# Side-chain replacements in a minibinder against a DUF4166 protein

The target was a DUF4166 domain-containing protein from unclassified Alphaproteobacteria, and the starting design was a 63-residue minibinder.

Target sequence: MLAARARACRPAVVSLYRRLLGSDFDRLPPLLRDMHAGDAVLTAAGEAVVERGANRLARLLASAAGFPPAGRYGLQVTFTPTGDAEVWTRRYGDHVMTSRLAAQRGRLVERFGPFRFAFTLTADAAGLAQHDAGWWCLGVPLPRWLGPRTLAREWQADGRFCLDVAIELPLLGLMVAYRGWLVPIGAASEA

Starting design: DDDDDDDDDDVKEFFKESPNFFPLLKLFFKLVRGKNGDKVEKYFKKMEKAYRKFKKKLDDDDD

The predicted pose of the binder on its target:
């Protein structure tokens, strides 16, 4: 009798994206929900095309920030849940970019090197979009009109998790854009 | 006194791999000053103070 109830309750897996989106998370296409489930280490693989803008300073900033050169790459992304945050490791061929994502005041906050970027998220049956909400460098809050404008979308098509990101700088125009797709290739087994 | 954040190692690695980044960011801020010149100067001074403090910490770690 008592043994039958021992496994009845497990703590709910707290997903970063589910906390940020609330009930809107359930409106996402199934693969987007799976990719953002946040309940295990997840690796996904696919392809991405990276583009650079024409402005020379923007190109130097992109390179200095660690973005890969323009080209077509095999893409691998590992999502590692860490407490109430996630670490994302993006591999474009042999280029590796790592960032830490967390929720703060109802916003997605991505830490990358000396930077923090805040986003609000919207989600529906068409997919997920990110909207700029602030940025900091070395802990100094900076005005949005001085910072990057990020257009970022995720959707499901043809059984694939699709993404499209463009980062533009004031005055300088496009810094970097990448678009591609991923499919899950591994997750940790349930405990 | 900025030893409370575990991401210092990530920032150290970023600046070690990209020593020209902050000079390039300075140049960017200079170009986009426009009608907001005083405001850009104020933010830049705050960032420069933070960078010098961090760079001093980074140099101390190299010995």
């Amino acid at each position: 009798m008592l043994a039958a109830r021992a496994r009845a309750c497990r703590p709910a897996v707290v997903s970063l994206y589910r906390r940020l989106l609330g009930s809107d998370f359930d409106r996402l296409p199934p693969l987007l929900r799976d990719m953002h489930a946040g309940d295990a280490v997840l690796t996904a693989a696919g392809e991405a095309v990276v583009e650079r803008g024409a402005n020379r300073l923007a190109r130097l900033l992109a390179s200095a920030a660690g973005f890969p050169p323009a080209g077509r790459y095999g893409l691998q992304v590992t999502f590692t849940p860490t407490g109430d945050a996630e670490v994302w490791t993006r591999r474009y061929g042999d280029h590796v970019m790592t960032s830490r994502l967390a929720a703060q005041r109802g916003r997605l906050v991505e830490r990358f090197g000396p930077f923090r970027f805040a986003f609000t998220l919207t989600a529906d049956a068409a997919g997920l979009a990110q909207h700029d909400a602030g940025w900091w460098c070395l802990g100094v809050p900076l005005p949005r009109w001085l910072g990057p404008r990020t257009l970022a979308r995720e959707w499901q098509a043809d059984g694939r998790f699709c993404l499209d990101v463009a980062i533009e700088l004031p005055l300088l125009g496009l810094m970097v854009a990448y678009r591609g797709w991923l499919v899950p290739i591994g997750a940790a087994s349930e405990a | 006194d900025d030893d409370d954040d575990d991401d210092d190692d990530d920032v150290k690695e970023f600046f070690k791999e990209s020593p020209n980044f902050f000079p390039l960011l300075k140049l960017f801020f200079k170009l986009v000053r426009g009608k907001n010149g005083d405001k850009v100067e104020k933010y830049f001074k705050k960032m420069e103070k933070a960078y010098r403090k961090f760079k001093k910490k980074l140099d101390d770690d190299d010995d």

All structures and binding outcomes here were computed, and none was measured in an assay.

The binder laid three helices across a largely nonpolar surface. Helix 1 met the target around R111 and P114. Helix 2 faced the target's L57–A65 helix and its L169–L172 stretch, while helix 3 followed target C137–W145. Each trial was built on and compared with the template, the best design up to that point.

## Trial 1: K39E

According to the prediction, K39E made the binder better at holding the target. In helix 3, K39 had made no lasting contact, whereas E39 grazed target W145. So light a touch hardly explained the gain, though the charge reversal may have suited this lysine-rich helix. The variant became the template.

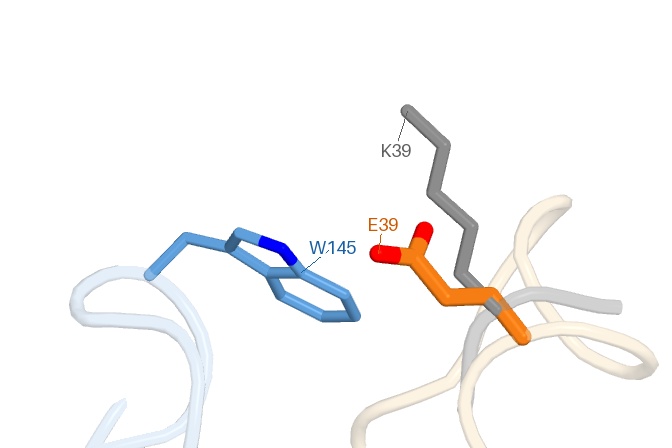
K39E beside target W145, with the old side chain gray, the new one orange and target residues blue. Here and below, any dashes link polar atoms that lie close in one sampled model; the description keeps to bonds found in a majority of the models.

## Trial 2: F28Y

With F28Y, predicted binding held level. The helix 2 ring still nestled against target L61, L169, P170 and L172, and tyrosine added a hydrogen bond to the target's L146 backbone. That bond may only have repaid the cost of taking a hydroxyl out of water. F28 stayed.

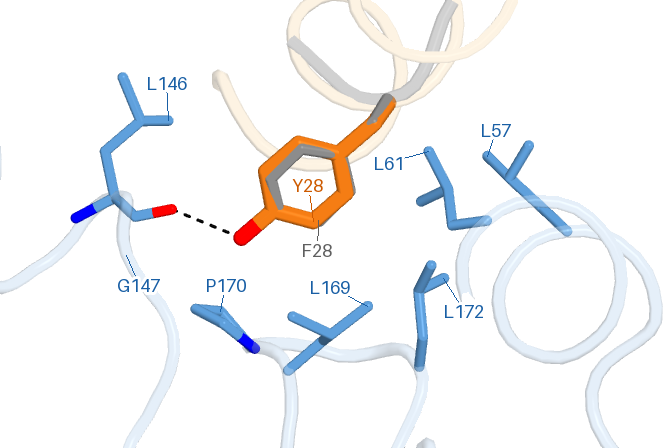
F28Y among target L61, L146, L169, P170 and L172.

## Trial 3: F28R

The computed verdict on F28R was greatly reduced binding. Arginine hydrogen-bonded to the backbone of target L146 and P170 and still touched L61 and L172, but lost the ring's packing against L169 and P170. A charge in this leucine-lined site was probably too costly, and the replacement was dropped.

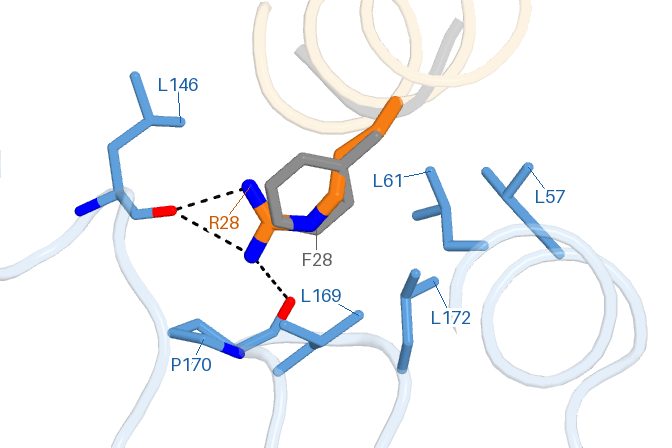
F28R among target L61, L146, L169, P170 and L172.

## Trial 4: D7L

D7L gave a binder predicted to bind about as strongly as the template. In helix 1, D7 had formed salt bridges with target R111 and R116, while leucine merely rested against R111. Binder D10 gained a bridge to target R100, perhaps compensating. The template was unchanged.

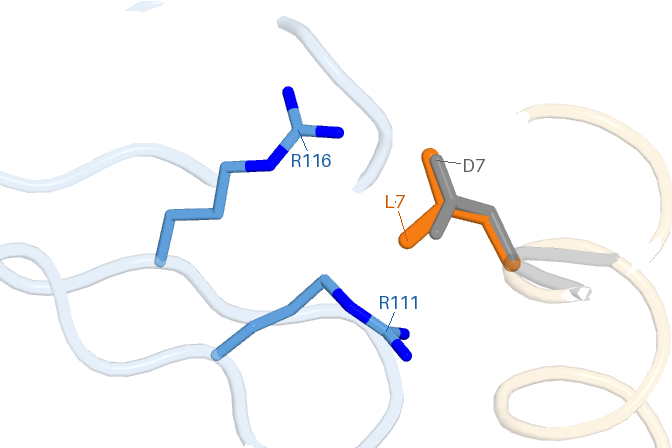
D7L with target R111 and R116.

## Trial 5: D10E

The D10E variant probably bound as strongly as the template, by prediction. The longer acid gave up the salt bridge to target R111 and only brushed G113, suggesting that this helix 1 ion pair contributed little. D10 was retained.

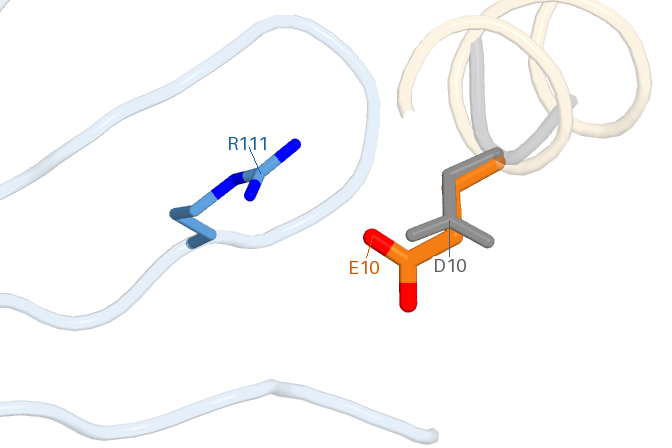
D10E near target R111.

## Trial 6: D10N, F21L and F29W

Together, D10N, F21L and F29W made the binder worse at holding the target in the model. N10 lost the bridge to target R111. In helix 2, L21 kept target A64 and F115 and reached P114, but let go of L61 and A65, while W29 kept target L146 and lost W135. Thinner nonpolar packing was a plausible cause, but no single replacement could be blamed. None was kept.

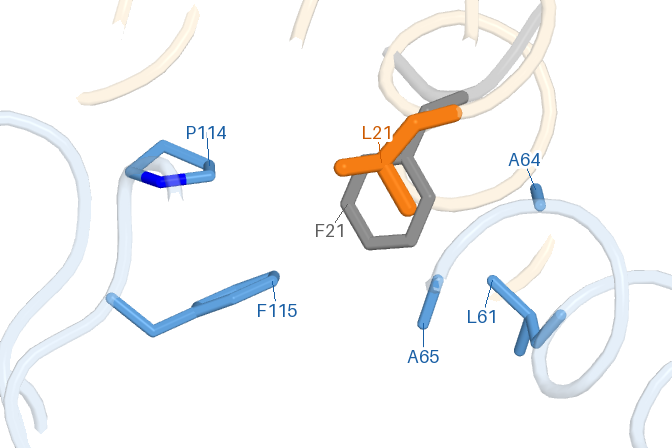
F21L with target L61, A64, A65, P114 and F115.

## Trial 7: D7L, V32Q and A50Q

For D7L, V32Q and A50Q combined, predicted binding improved. In helix 2, Q32 preserved valine's contacts with target P170 and L171, also leaned on L146, and hydrogen-bonded to the P170 backbone. L7 gave up the arginine bridges and skimmed target G113, while Q50 in helix 3 lightly met target L138 and V140. D7L alone had been neutral, so Q32's blend of packing and hydrogen bonding was an attractive explanation, though it was never isolated. All three entered the template.

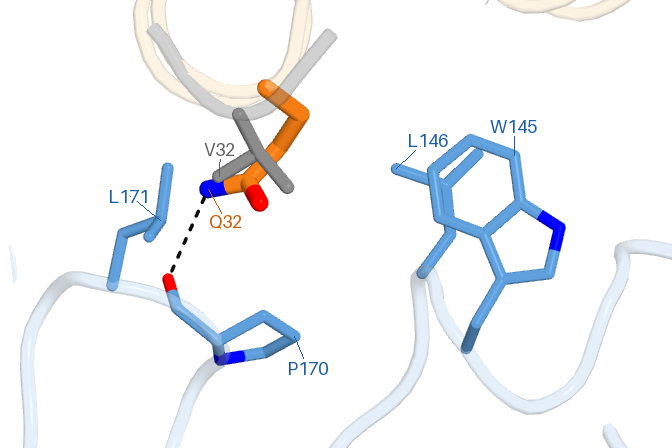
V32Q with target W145, L146, P170 and L171.

## Trial 8: F21L, L25K and Y43L

The verdict on F21L, L25K and Y43L was a steep fall in predicted binding. The variant could not be placed reliably on the target, so its contacts were unknown. In the template, F21 had covered target L61, A64, A65 and F115, L25 had grazed target L61 and C137, and Y43 had lain against target L142 and P143. Removing two rings while adding a charge beside nonpolar surface may have undone the fit. The set was discarded.

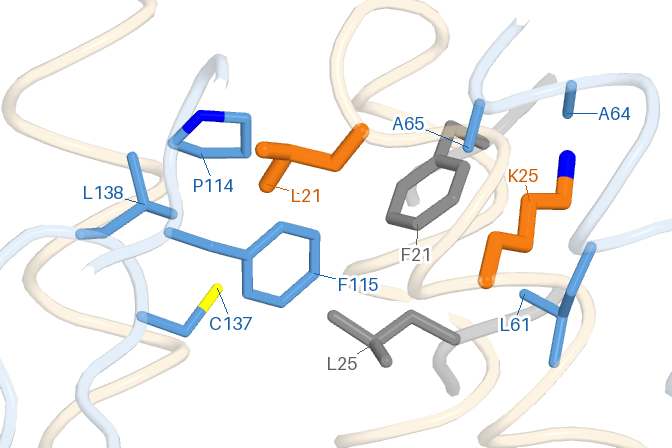
F21L and L25K, with the variant overlaid on the earlier design's pose, near target L61, A64, A65, F115 and C137.

## Trial 9: M47V

M47V yielded a binder expected to bind more strongly than the template. In helix 3, valine touched the same target residues as methionine: C137, V140 and L142. The contacts therefore did not explain the gain, although a compact, less flexible side chain may have settled there more easily. V47 was carried forward.

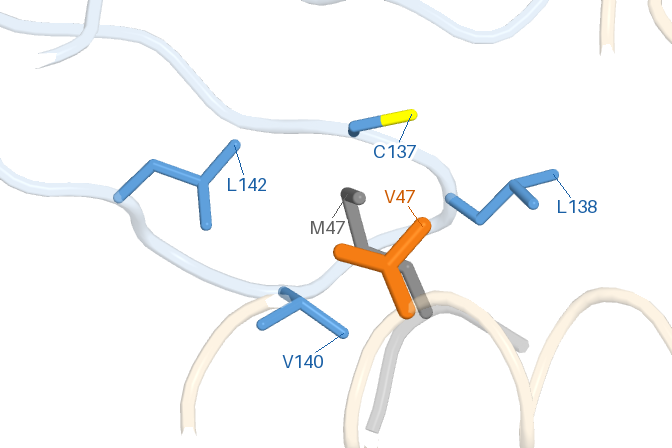
M47V against target C137, V140 and L142.

## Trial 10: F28Y

On this template, the F28Y variant was predicted to bind about as strongly as its parent. Tyrosine again hydrogen-bonded to the backbone of target L146 and kept L61, L169 and L172, this time losing P170. Either aromatic ring seemed acceptable, and F28 remained.

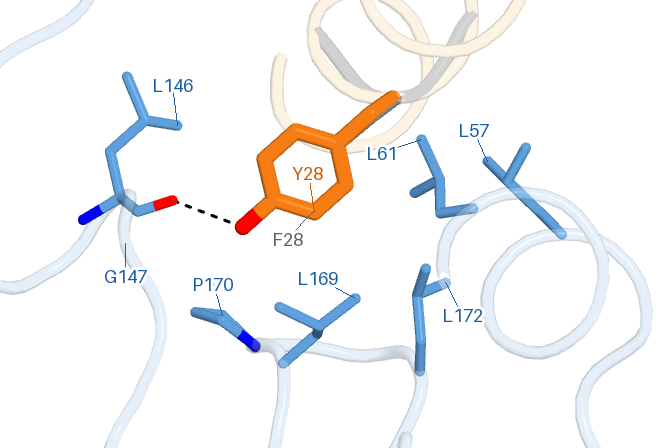
F28Y with target L61, L146, L169, P170 and L172.

## Trial 11: N36H

According to the prediction, N36H left the binder no better or worse at holding the target. In the loop after helix 2, histidine lay against target W145 as asparagine had, and its ring found no new partner. N36 stayed.

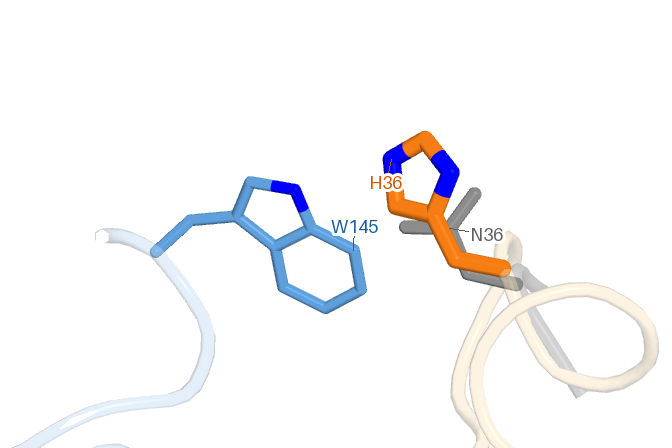
N36H beside target W145.

## Trial 12: K46L

Under K46L, computed binding held steady. Both side chains reached from helix 3 to target V140, suggesting that lysine's carbon chain already supplied the nonpolar contact on offer. The replacement was not adopted.

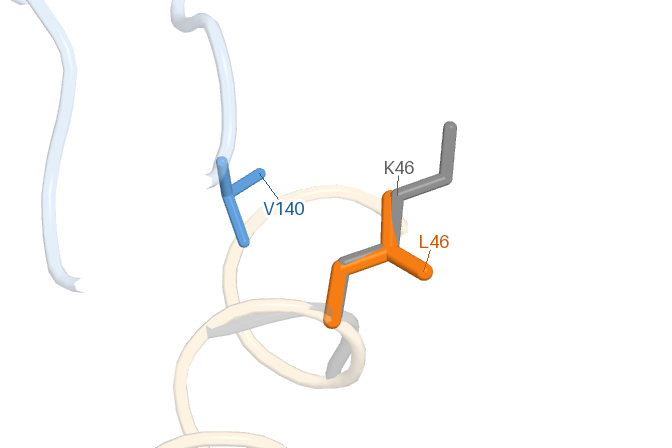
K46L beside target V140.

## Trial 13: D6E, L27A and N36H

The modelled verdict on D6E, L27A and N36H was essentially unchanged binding. Neither acid at binder position 6 engaged the target, A27 in helix 2 still reached target L57, and H36 stayed on target W145. Binder F28 lost target L169 without evident cost. Bulk at position 27 appeared dispensable in this combination, and the template stood.

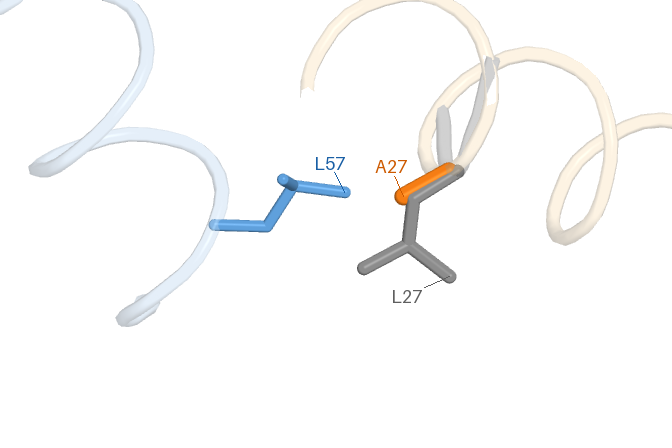
L27A facing target L57.

## Trial 14: L7H, F14Q and F29Y

The binder carrying L7H, F14Q and F29Y was predicted to bind far more weakly than the template. In helix 1, F14 had spanned target A65, F112, G113 and P114. Q14 kept only the last two and hydrogen-bonded to the A64 backbone. H7 hydrogen-bonded to target R111 and touched P114, while Y29 stayed on target L146. Binder F15 also lost target P114, and binder F21 lost target L61. The new polar bonds apparently could not replace the lost packing, though the three effects were not separated. None was kept.

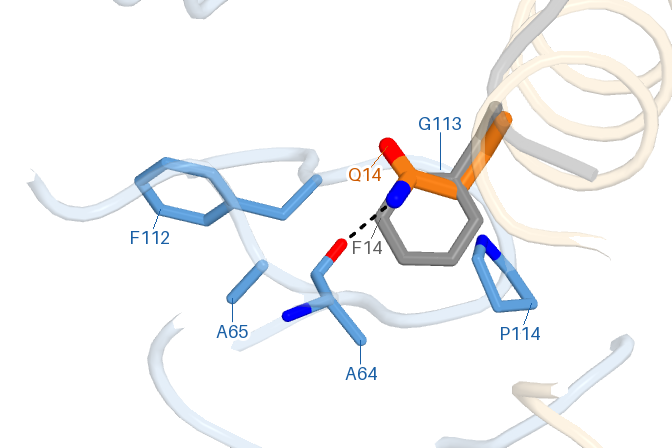
F14Q with target A64, A65, F112, G113 and P114.

## Trial 15: D10P, F14L and L31M

The D10P, F14L and L31M variant probably bound less strongly, going by the model. L14 retained only target P114, and P10 lost the bridge to target R100 and may have strained helix 1. M31 pressed more firmly on target L57 and L172. As in trial 14, binder F21 lost target L61, hinting that the F14 ring helped seat neighbouring contacts. The template was retained.

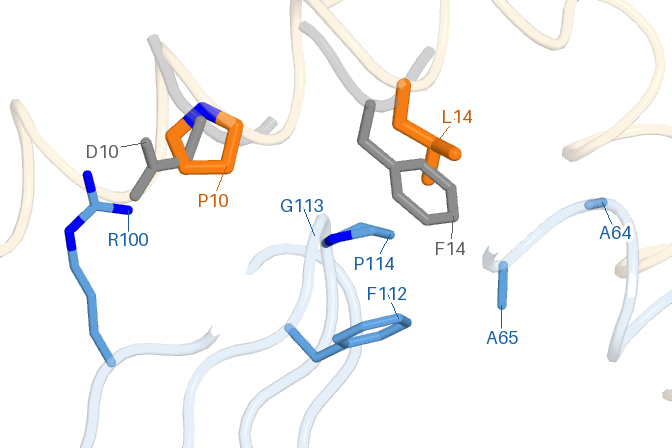
F14L and D10P with target A65, R100, F112, G113 and P114.

## Trial 16: L31V

According to the prediction, L31V made no clear difference to the binder's hold. Like leucine, valine only skimmed target L57, L171 and L172, consistent with a peripheral spot on helix 2. L31 stayed.

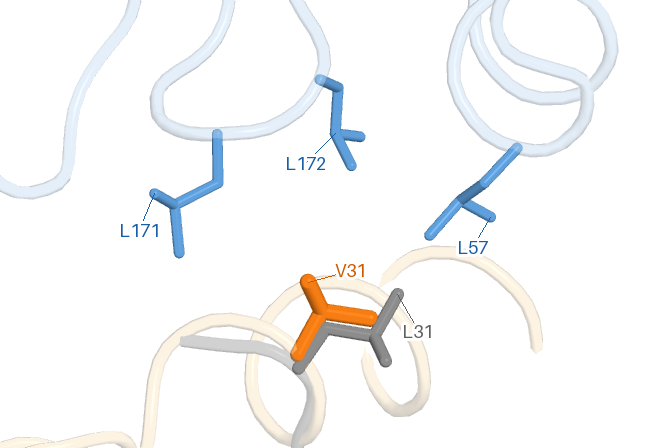
L31V near target L57, L171 and L172.

## The final design and what the target wants

The best design came from trial 9 and carried D7L, V32Q, K39E, M47V and A50Q. Its interface was modelled with confidence, and its predicted binding was far better than the starting design's.

Final design: DDDDDDLDDDVKEFFKESPNFFPLLKLFFKLQRGKNGDEVEKYFKKVEKQYRKFKKKLDDDDD

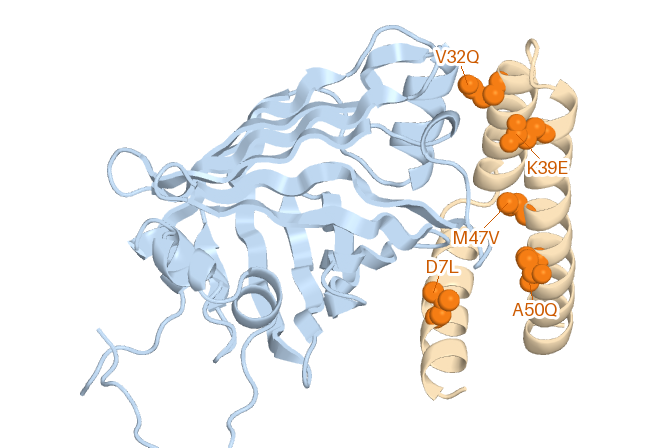
The whole final complex, with the target pale blue, the binder pale orange and side chains that differ from the start as orange spheres.

The predictions favored an aromatic core on the binder: F14 over target F112–P114, F21 against target L61, A64, A65 and F115, and phenylalanine or tyrosine at 28 among the target's leucines. Support for F14 and F21, as for Y43 on target L142 and P143, came only from combined replacements. Around this core, the predictions favored valine at 47, glutamate at 39 and, less certainly, glutamine at 32 reaching the backbone of target P170.

Binder positions 7, 10, 31, 36 and 46 tolerated the single replacements tried, and individual salt bridges to the target's arginines seemed to matter little. The predictions argued against arginine at 28 and against combinations that traded the core rings for smaller or polar side chains, even when new hydrogen bonds formed.